# Substitutions in a minibinder against Esterase/MT1895

The target was Esterase/MT1895, from Pseudomonadota.

Target sequence: MPEPPAPPANEISAFAGFLGLKILLLGPERVEAELPVRPELLNRNGVLHGGAIMALADVLGGAGTFASLAPGQGTTTVESKTNFFRPLPPDEPARAVSVPLHKGRRTMVWQTSVLRADGKLAAMITQTQMILDPAAPG

Starting binder sequence: SIYVLAVVYRYLGAGYSADEVLEVLRRRAAAYPDDDGSPRRVYEEYARKLRAYREAQGDRHDDREFNAAFIN

Co-folded model of the target and the binder:
């Protein structure tokens, strides 16, 4: 059994907590989350900020990748692209689902769908994660 | 924390038994200082939850049911 890697210095993501993101399901084939649409996350038009949507998706794609890695591997985001389709109003939470489209030796691609409470698609993100091999033992 | 759940999934996905994953969690807990806010307590909690889940469900797990044992 391989020796577990050294724990990361900041194991709990402060950024996901700052957003108020609630993970409902974490697994290697699916991540589900909710984001309460707080006033601090609104854009000038009074709907969820596009930057918050991008941040939400980044957390989910990263988490799904992290759960899919072999022990000792890490990951970093190489590319992320967002298409915005519909606004997300403040009086209901945004719902997000992320699933893997590709799990290769060097990369993974995750697709995150962000949904309105009525089930209509508000945004879609594809995100490429690089798989990083562990550093050699010192 | 969901980070620790991701660690559980990584080792199970690599083919390790639940007993081997329990040992990974124990070793990770021991790597942290035993103080307030330390990840040690989170790893210990997840080890207890994994042990309890295995005793109740054996090796079978539905992802939603499995997650519920840790997140709630």
């Amino acid at each position: 059994m391989p020796e577990p890697p050294a724990p990361p210095a900041n194991e709990i993501s402060a950024f996901a907590g700052f957003l108020g993101l609630k993970i409902l399901l974490l697994g290697p084939e699916r991540v589900e989350a909710e984001l309460p649409v707080r006033p601090e996350l609104l854009n000038r038009n009074g709907v969820l900020h596009g930057g918050a949507i991008m941040a939400l998706a980044d957390v989910l794609g990263g988490a799904g990748t992290f759960a899919s890695l072999a022990p000792g591997q890490g990951t970093t985001t190489v590319e992320s692209k967002t298409n915005f389709f519909r606004p997300l109003p403040p009086d209901e939470p945004a719902r997000a689902v992320s699933v893997p489209l590709h799990k290769g030796r060097r990369t993974m691609v995750w697709q995150t769908s962000v949904l309105r409470a009525d089930g209509k698609l508000a945004a879609m993100i594809t995100q490429t994660q690089m798989i990083l091999d562990p550093a050699a033992p010192g | 924390s969901i980070y620790v759940l991701a660690v559980v999934y990584r080792y199970l996905g690599a083919g390790y038994s639940a007993d081997e994953v329990l040992e990974v969690l124990r070793r990770r807990a021991a790597a942290y200082p035993d103080d307030d806010g330390s990840p040690r307590r989170v790893y210990e909690e997840y080890a207890r939850k994994l042990r309890a889940y295995r005793e109740a469900q054996g090796d079978r797990h539905d992802d939603r049911e499995f997650n519920a044992a840790f997140i709630n």

All structures and outcomes below were computed, and none was checked by experiment.

1. The first mutant combined I2A and I71V, and gave a large predicted loss against the starting design. Binder I2, in helix 1, had rested against target I23 and L26, while I71, in a loop, had grazed target I23 and L24. The mutant could not be placed reliably on the target. Both substitutions removed carbon next to the same hydrophobic strand, which may have left it poorly covered.

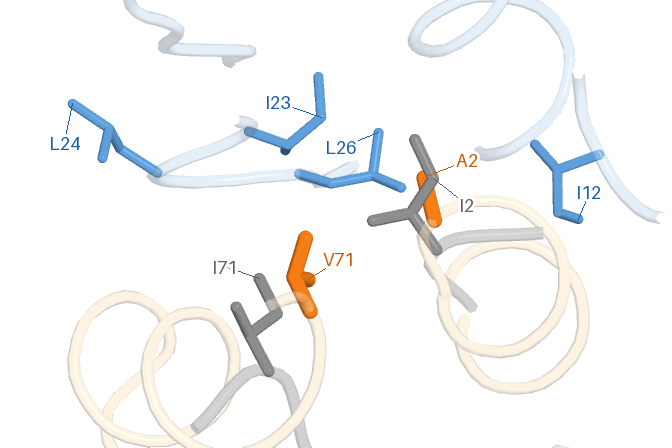
I2A and I71V near target I12, I23, L24 and L26, with old side chains in gray, new ones in orange and target residues in blue. Only one of the repeated predictions is pictured each time, with dashes for its possible hydrogen bonds; a bond that most other predictions lack is treated as absent in the text.

2. E65L with I71V was inferior to the starting design by the score, and its position on the target was uncertain. Binder E65, in helix 4, had made no consistent contact, so its replacement removed no evident interaction. Valine again shortened the side chain beside target I23 and L24, making it a suspect, although it was not tested alone.

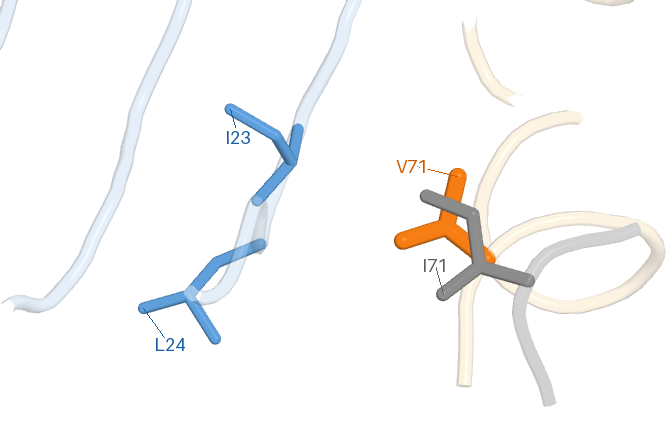
I71V beside target I23 and L24, with the mutant laid onto the earlier pose.

3. A14L and R28K were predicted to destabilize the complex severely. Binder A14, in helix 1, had lain against target P71, and R28, in helix 2, had just reached target P4 and P5. No dependable binding mode emerged. Lysine preserved the positive charge, whereas leucine added considerable bulk where a methyl group already met the target, so crowding at P71 was a plausible cause.

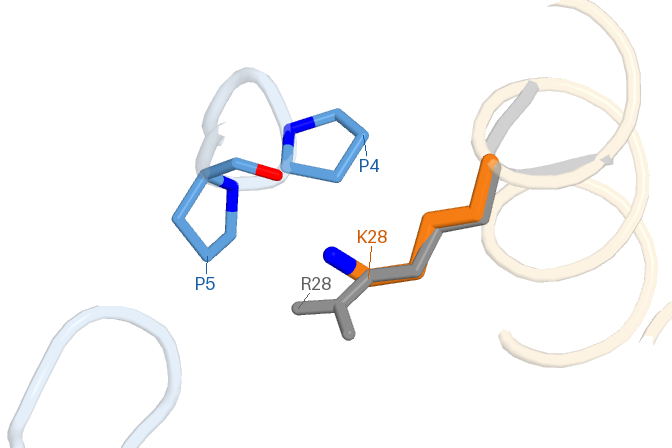
R28K near target P4 and P5, with the mutant superimposed on the earlier pose.

4. The next mutant carried V7M and G13R, a predicted gain. Neither original helix 1 residue had held a steady contact. Now M7 brushed target E11 and F66, and R13 lay against target P28. Elsewhere, binder Y9 exchanged target G27 for A67, and V24 reached target P4. Binder R10 settled against target A70 but lost its hydrogen bond to that residue's backbone and its contact with L69. The longer side chains probably extended the interface, and replacing glycine may also have steadied the helix. With both substitutions retained, this became the working design.

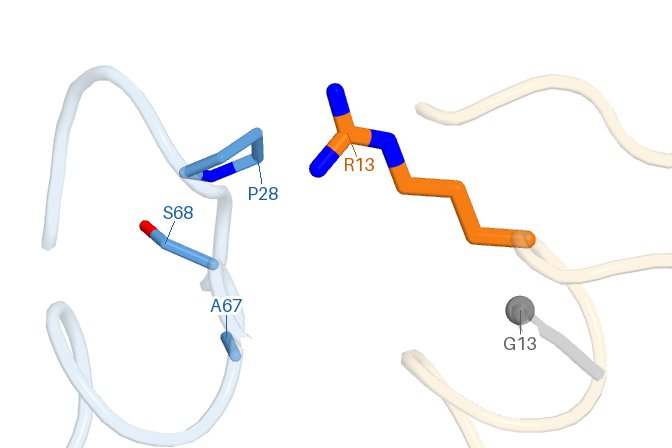
G13R with target P28, A67 and S68, the old binder laid onto the new pose.

5. For Y3T with I71W, the predicted effect was strongly negative. Binder Y3 had covered A63 and F66 on a target helix, and I71 had sat against target I23, L24 and L25. The mutant had no well-defined placement. Threonine could hardly replace the broad face of an aromatic ring, and tryptophan may have been too large for the site on the strand.

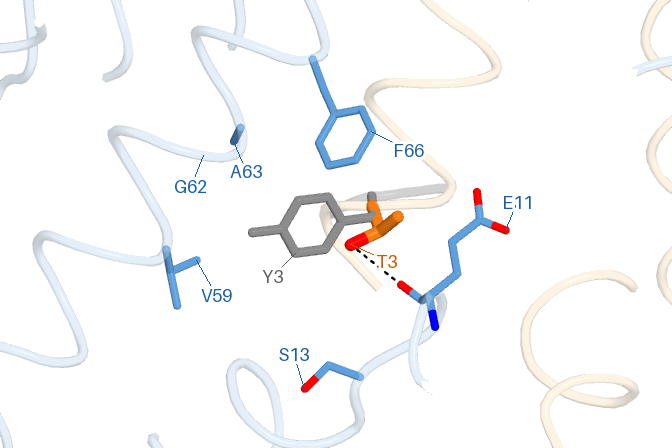
Y3T among target E11, S13, V59, G62, A63 and F66.

6. A6F together with V42Y was computed to be highly unfavorable. In helix 1, binder A6 had touched target L26, F66 and A67; the new phenylalanine touched L26, A63 and F66. In helix 3, V42 had contacted target I12, but tyrosine found no lasting partner. Binder I2, R10 and R28 lost contacts with target A63, A70 and P7, respectively, although R10 regained its hydrogen bond to the A70 backbone and I71 reached target L26. The larger rings seemed to disturb the fit without improving it.

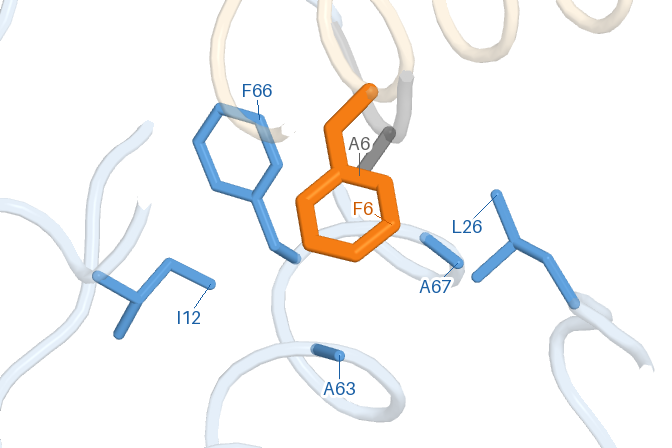
A6F with target I12, L26, A63, F66 and A67.

7. R10I and Y16M produced a large predicted loss. Binder R10, in helix 1, had hydrogen-bonded to the backbone of target F66 and Q73 while lying along F66 and A70. Y16, in a loop, had touched target P2. The model could not settle on an arrangement for the mutant. Isoleucine has neither the reach of arginine nor its side-chain hydrogen-bond donors, which offered a likely explanation.

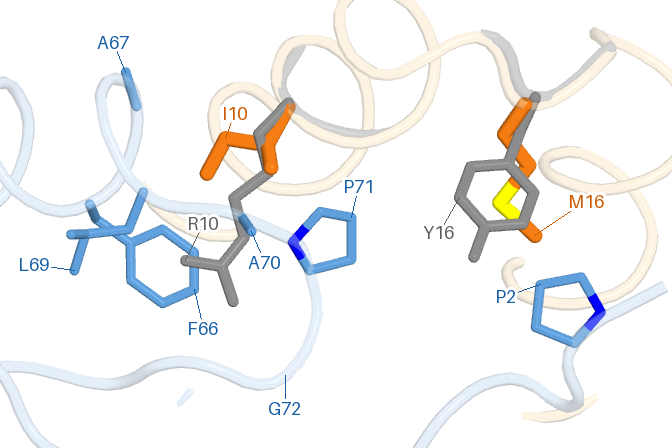
R10I and Y16M overlaid on the earlier pose, with target P2, F66, A67 and L69 through G72.

8. The mutant bearing L5S and Y11K was far inferior by the score and could not be docked with confidence. Both positions lay in helix 1, where L5 had met target L26 and Y11 had met target P71. Serine put a small polar group opposite a leucine, and lysine replaced a ring suited to lying against proline with a flexible, charged chain. Either could have weakened the modelled association.

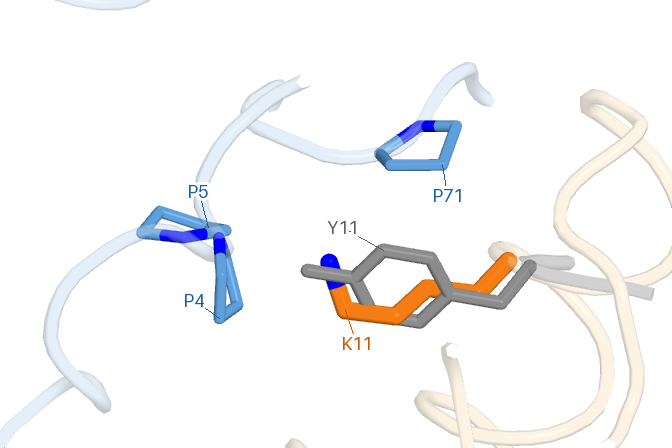
Y11K near target P4, P5 and P71, with the mutant placed on the earlier pose.

9. Y11I with A14V was predicted to destabilize the complex greatly. Binder Y11 and A14 had shared target P71, and no reliable pose remained after their replacement. Both new residues were hydrophobic, so nonpolar character alone appeared insufficient here. Their branched side chains may have fitted the proline poorly, and branching at the beta carbon also tends to disfavor a helix.

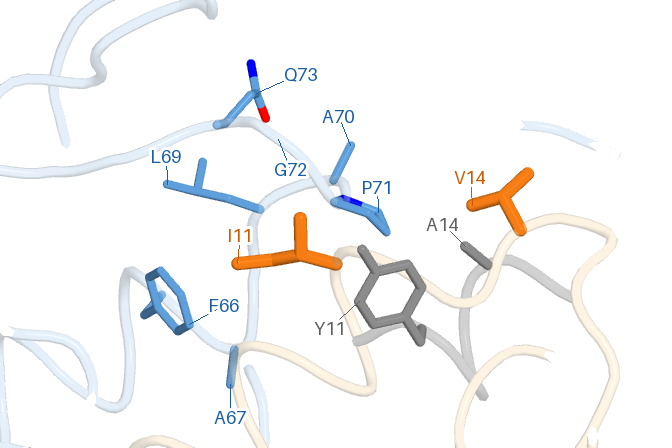
Y11I and A14V laid onto the earlier pose, beside target F66, A67 and L69 through Q73.

10. A6I and A14I were computed to be very unfavorable. The two binder alanines had allowed helix 1 to approach the target closely, A6 at L26, F66 and A67, and A14 at P71. The mutant's placement was unresolved. As with the earlier enlargements at these positions, the added bulk may have held the helix away from the surface.

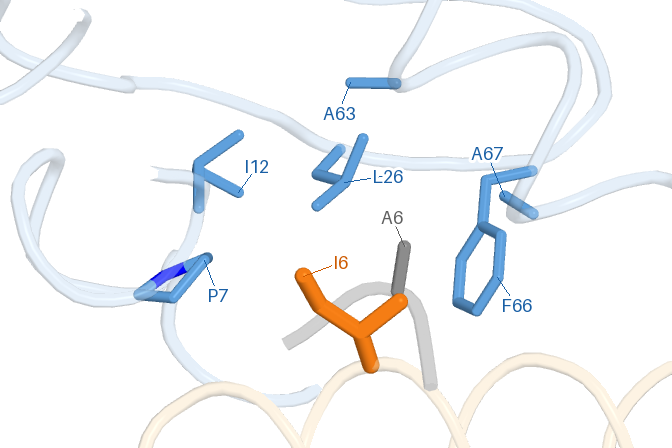
A6I among target P7, I12, L26, A63, F66 and A67.

11. A large predicted loss followed A6R and R13M, with no trustworthy model of the complex. Arginine at binder position 6 brought a long, charged side chain to the nonpolar site formed by target L26, F66 and A67, where it probably lacked both room and a partner for its charge. Methionine replaced the arginine that had touched target P28, but its share of the loss could not be separated.

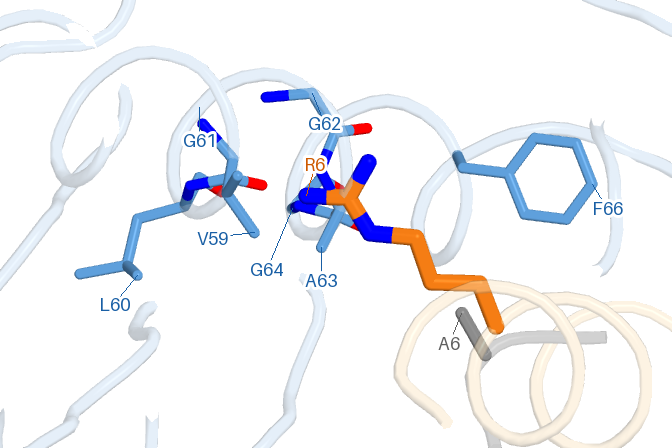
A6R overlaid on the earlier pose, near target V59 through G64 and F66.

12. The predicted effect of A6F with N67F was sharply negative. Binder N67, in helix 4, had touched target L25 and hydrogen-bonded to the backbone of target L26, a bond that a phenylalanine side chain cannot make. Position 6 again received a ring in place of the methyl group facing target L26, F66 and A67. The mutant found no convincing orientation, perhaps through both crowding and the missing polar anchor.

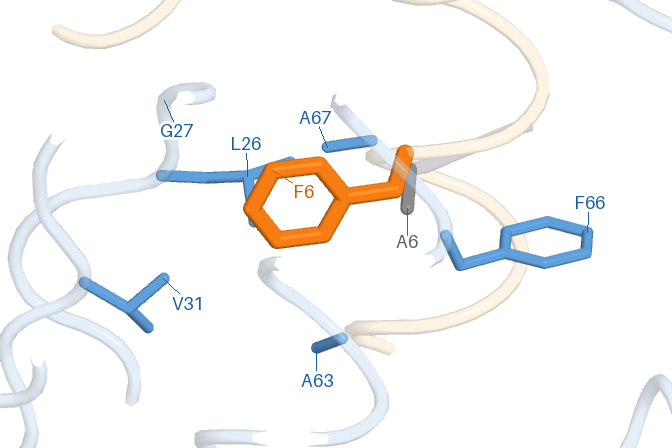
A6F with target L26, G27, V31, A63, F66 and A67, the mutant superimposed on the earlier pose.

13. L5I combined with H61L was superior to the working design by the score. Binder I5 kept the hydrophobic contact with target L26, while loop position 61 made no steady contact as either residue. Binder I2 gained target L26, and V4 gained target E11. In exchange, binder Y9 lost target A67, V24 lost target P4, and R28 lost a hydrogen bond to the backbone of target P5. A small adjustment of helix 1 may have helped, but the contacts did not clearly explain the gain. Both substitutions joined V7M and G13R in the working design.

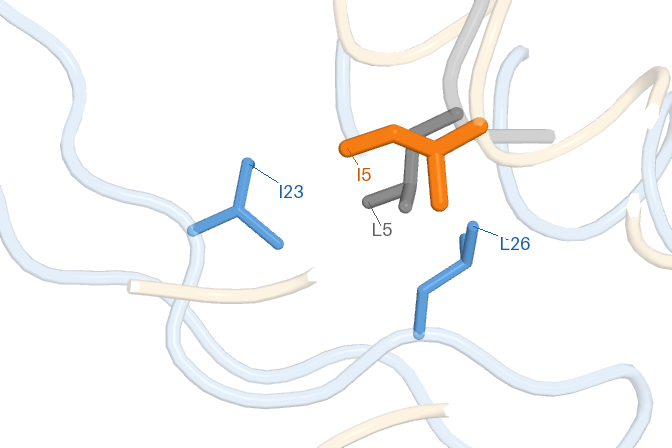
L5I beside target I23 and L26.

14. M7N and Y9I were predicted to destabilize the complex. Binder position 7 moved its contact from target E11 to F66, and position 9, also in helix 1, moved from target P28 to L26. Binder Y3 and V4 both lost target E11. R10 exchanged its hydrogen bond to the target F66 backbone for one to A70 and reached P71, while binder I71 gained target L25. These new contacts apparently did not make up for the reduced coverage of E11 and P28.

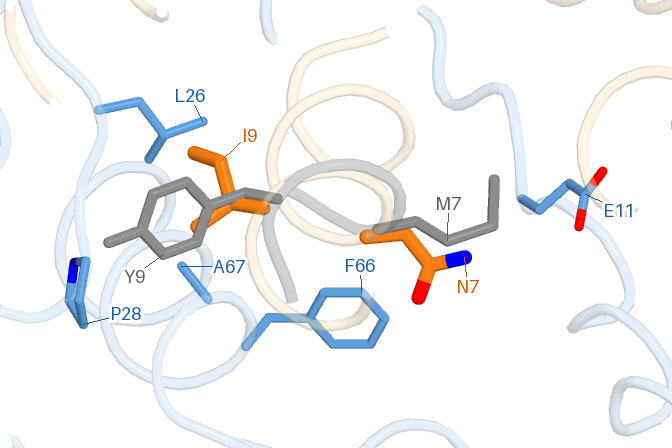
Y9I and M7N with target E11, L26, P28, F66 and A67.

15. R10Y with Y11W ranked far below the working design by the score, and its binding mode was uncertain. A rigid tyrosine was unlikely to reproduce the hydrogen bonds from binder R10 to the backbone of target F66 and Q73. Tryptophan kept an aromatic ring at the position facing target P71, but a larger one, and whether it could be tolerated alone remained unknown.

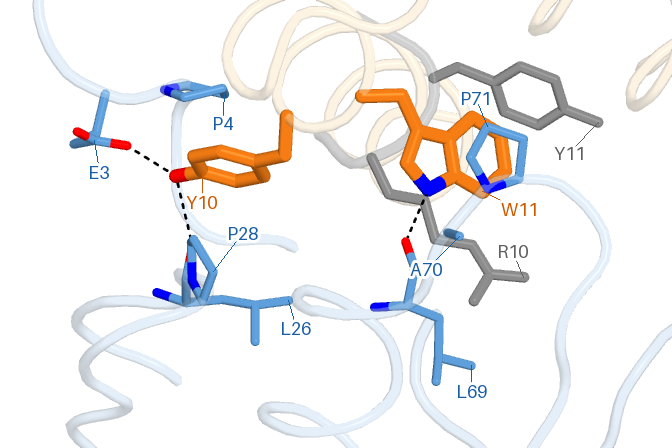
R10Y and Y11W with target E3, P4, L26, P28, L69, A70 and P71.

16. Y3P and R10L were computed to be strongly unfavorable. Binder Y3 had spread across target E11, G62, A63 and F66. Proline removed that broad side chain and constrained the backbone near the start of helix 1. Leucine, meanwhile, could not supply the hydrogen bonds from binder R10 to target F66 and Q73. With two extensive contacts altered at once, no credible pose was obtained.

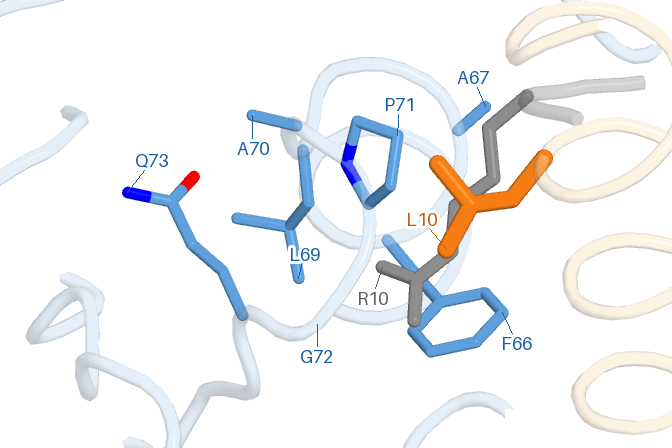
R10L near target F66, A67 and L69 through Q73.

17. The pair R10E and I71L brought a large predicted loss and left the binder without a clear placement. Arginine can donate hydrogen bonds to backbone carbonyl oxygens, its likely partners at target F66 and Q73, whereas negatively charged glutamate would tend to repel them. Leucine preserved the size of binder I71 but changed its branching against target I23 and L24, an effect that could not be judged separately.

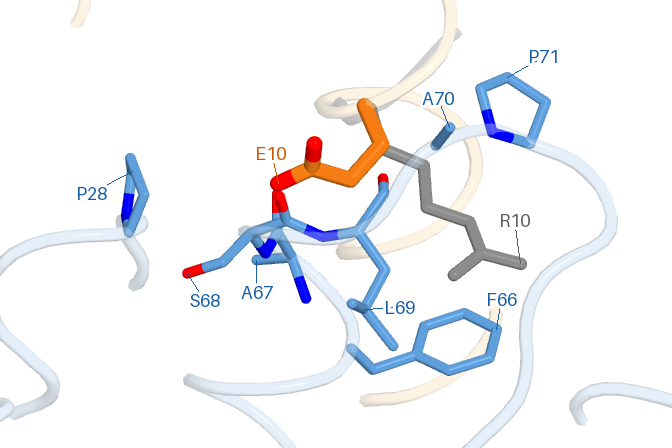
R10E laid onto the earlier pose, with target P28 and F66 through P71.

18. A6F with N67D was predicted to destabilize the complex markedly, and no secure arrangement was found. Binder A6 had fitted against target F66 and A67, where phenylalanine probably needed too much space. Aspartate resembled binder N67 in shape but lacked its amide donor, so it may have forfeited the hydrogen bond to the target L26 backbone while placing a charge beside L25.

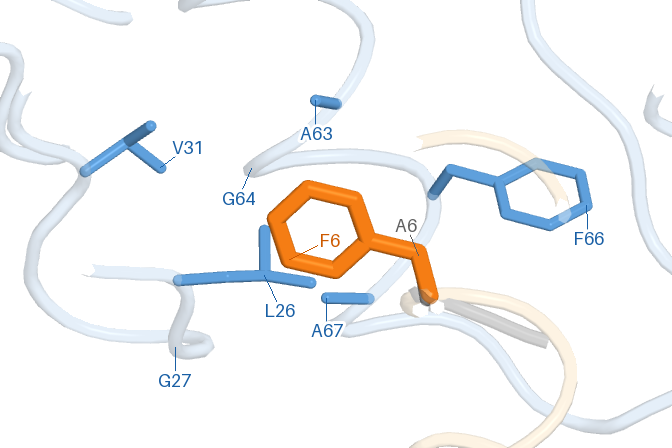
A6F overlaid on the earlier pose, among target L26, G27, V31, A63, G64, F66 and A67.

19. For V4A with M7V, the predicted effect was heavily negative. Both helix 1 residues had rested against target E11. The smaller A4 only skimmed target E11 and I12, while V7, a return to the starting residue, touched E11 and F66. Binder R28 gained target P7, and R10 lost target A70. Shortening both side chains may have loosened the fit, although these modest contact changes did not account for so large a loss.

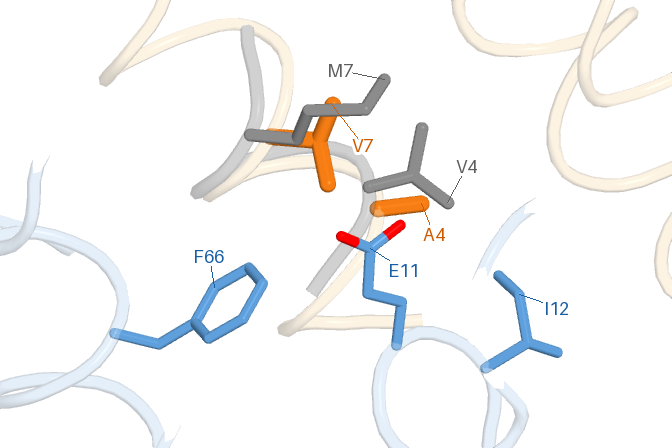
M7V and V4A beside target E11, I12 and F66.

The best design was mutant 13, carrying L5I, V7M, G13R and H61L. It was far superior to the starting design by the score, and its interface was predicted with confidence.

Final binder sequence: SIYVIAMVYRYLRAGYSADEVLEVLRRRAAAYPDDDGSPRRVYEEYARKLRAYREAQGDRLDDREFNAAFIN

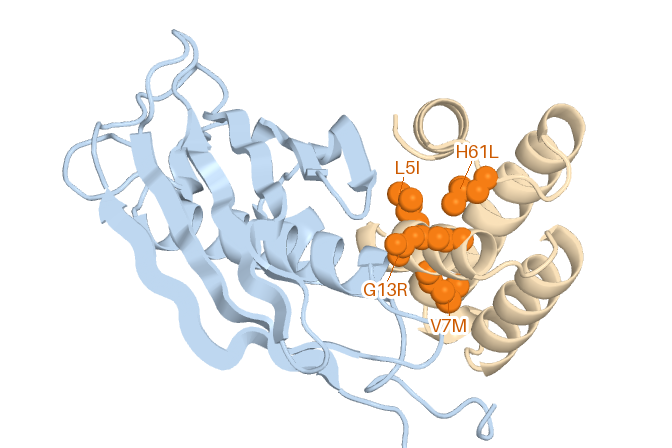
The final complex, with the target in pale blue, the binder in pale orange and side chains that differ from the start as orange spheres.

Because every mutant carried a pair of substitutions, the preferences of individual positions remained inferences. The predictions favored a binder whose first helix lay close to the target, with hydrophobic I2 and I5 at target L26 and aromatic Y3 across E11, G62, A63 and F66. They favored small alanines at position 6, against target F66 and A67, and position 14, against P71. Arginine was preferred at position 10 for its hydrogen bonds to the backbone of target F66 and Q73, as were tyrosines at positions 9 and 11 against target P28 and P71. Binder V4 and M7 covered target E11, and in the final model R13 hydrogen-bonded to the backbone of target S68.

Outside that helix, the favored design used the amide of N67 to bond to the target L26 backbone and the branched I71 to cover target I23 and L24. Target E11 received a salt bridge from binder R28 and hydrogen bonds from Y43, target N10 bonded to binder Y32, and target I12 lay against binder P39, V42 and Y43. The predictions argued against enlarging A6 or A14, removing the hydrogen-bond donors of R10 or N67, reshaping Y3, Y11 or I71, and putting small or polar residues opposite the target's hydrophobic strand.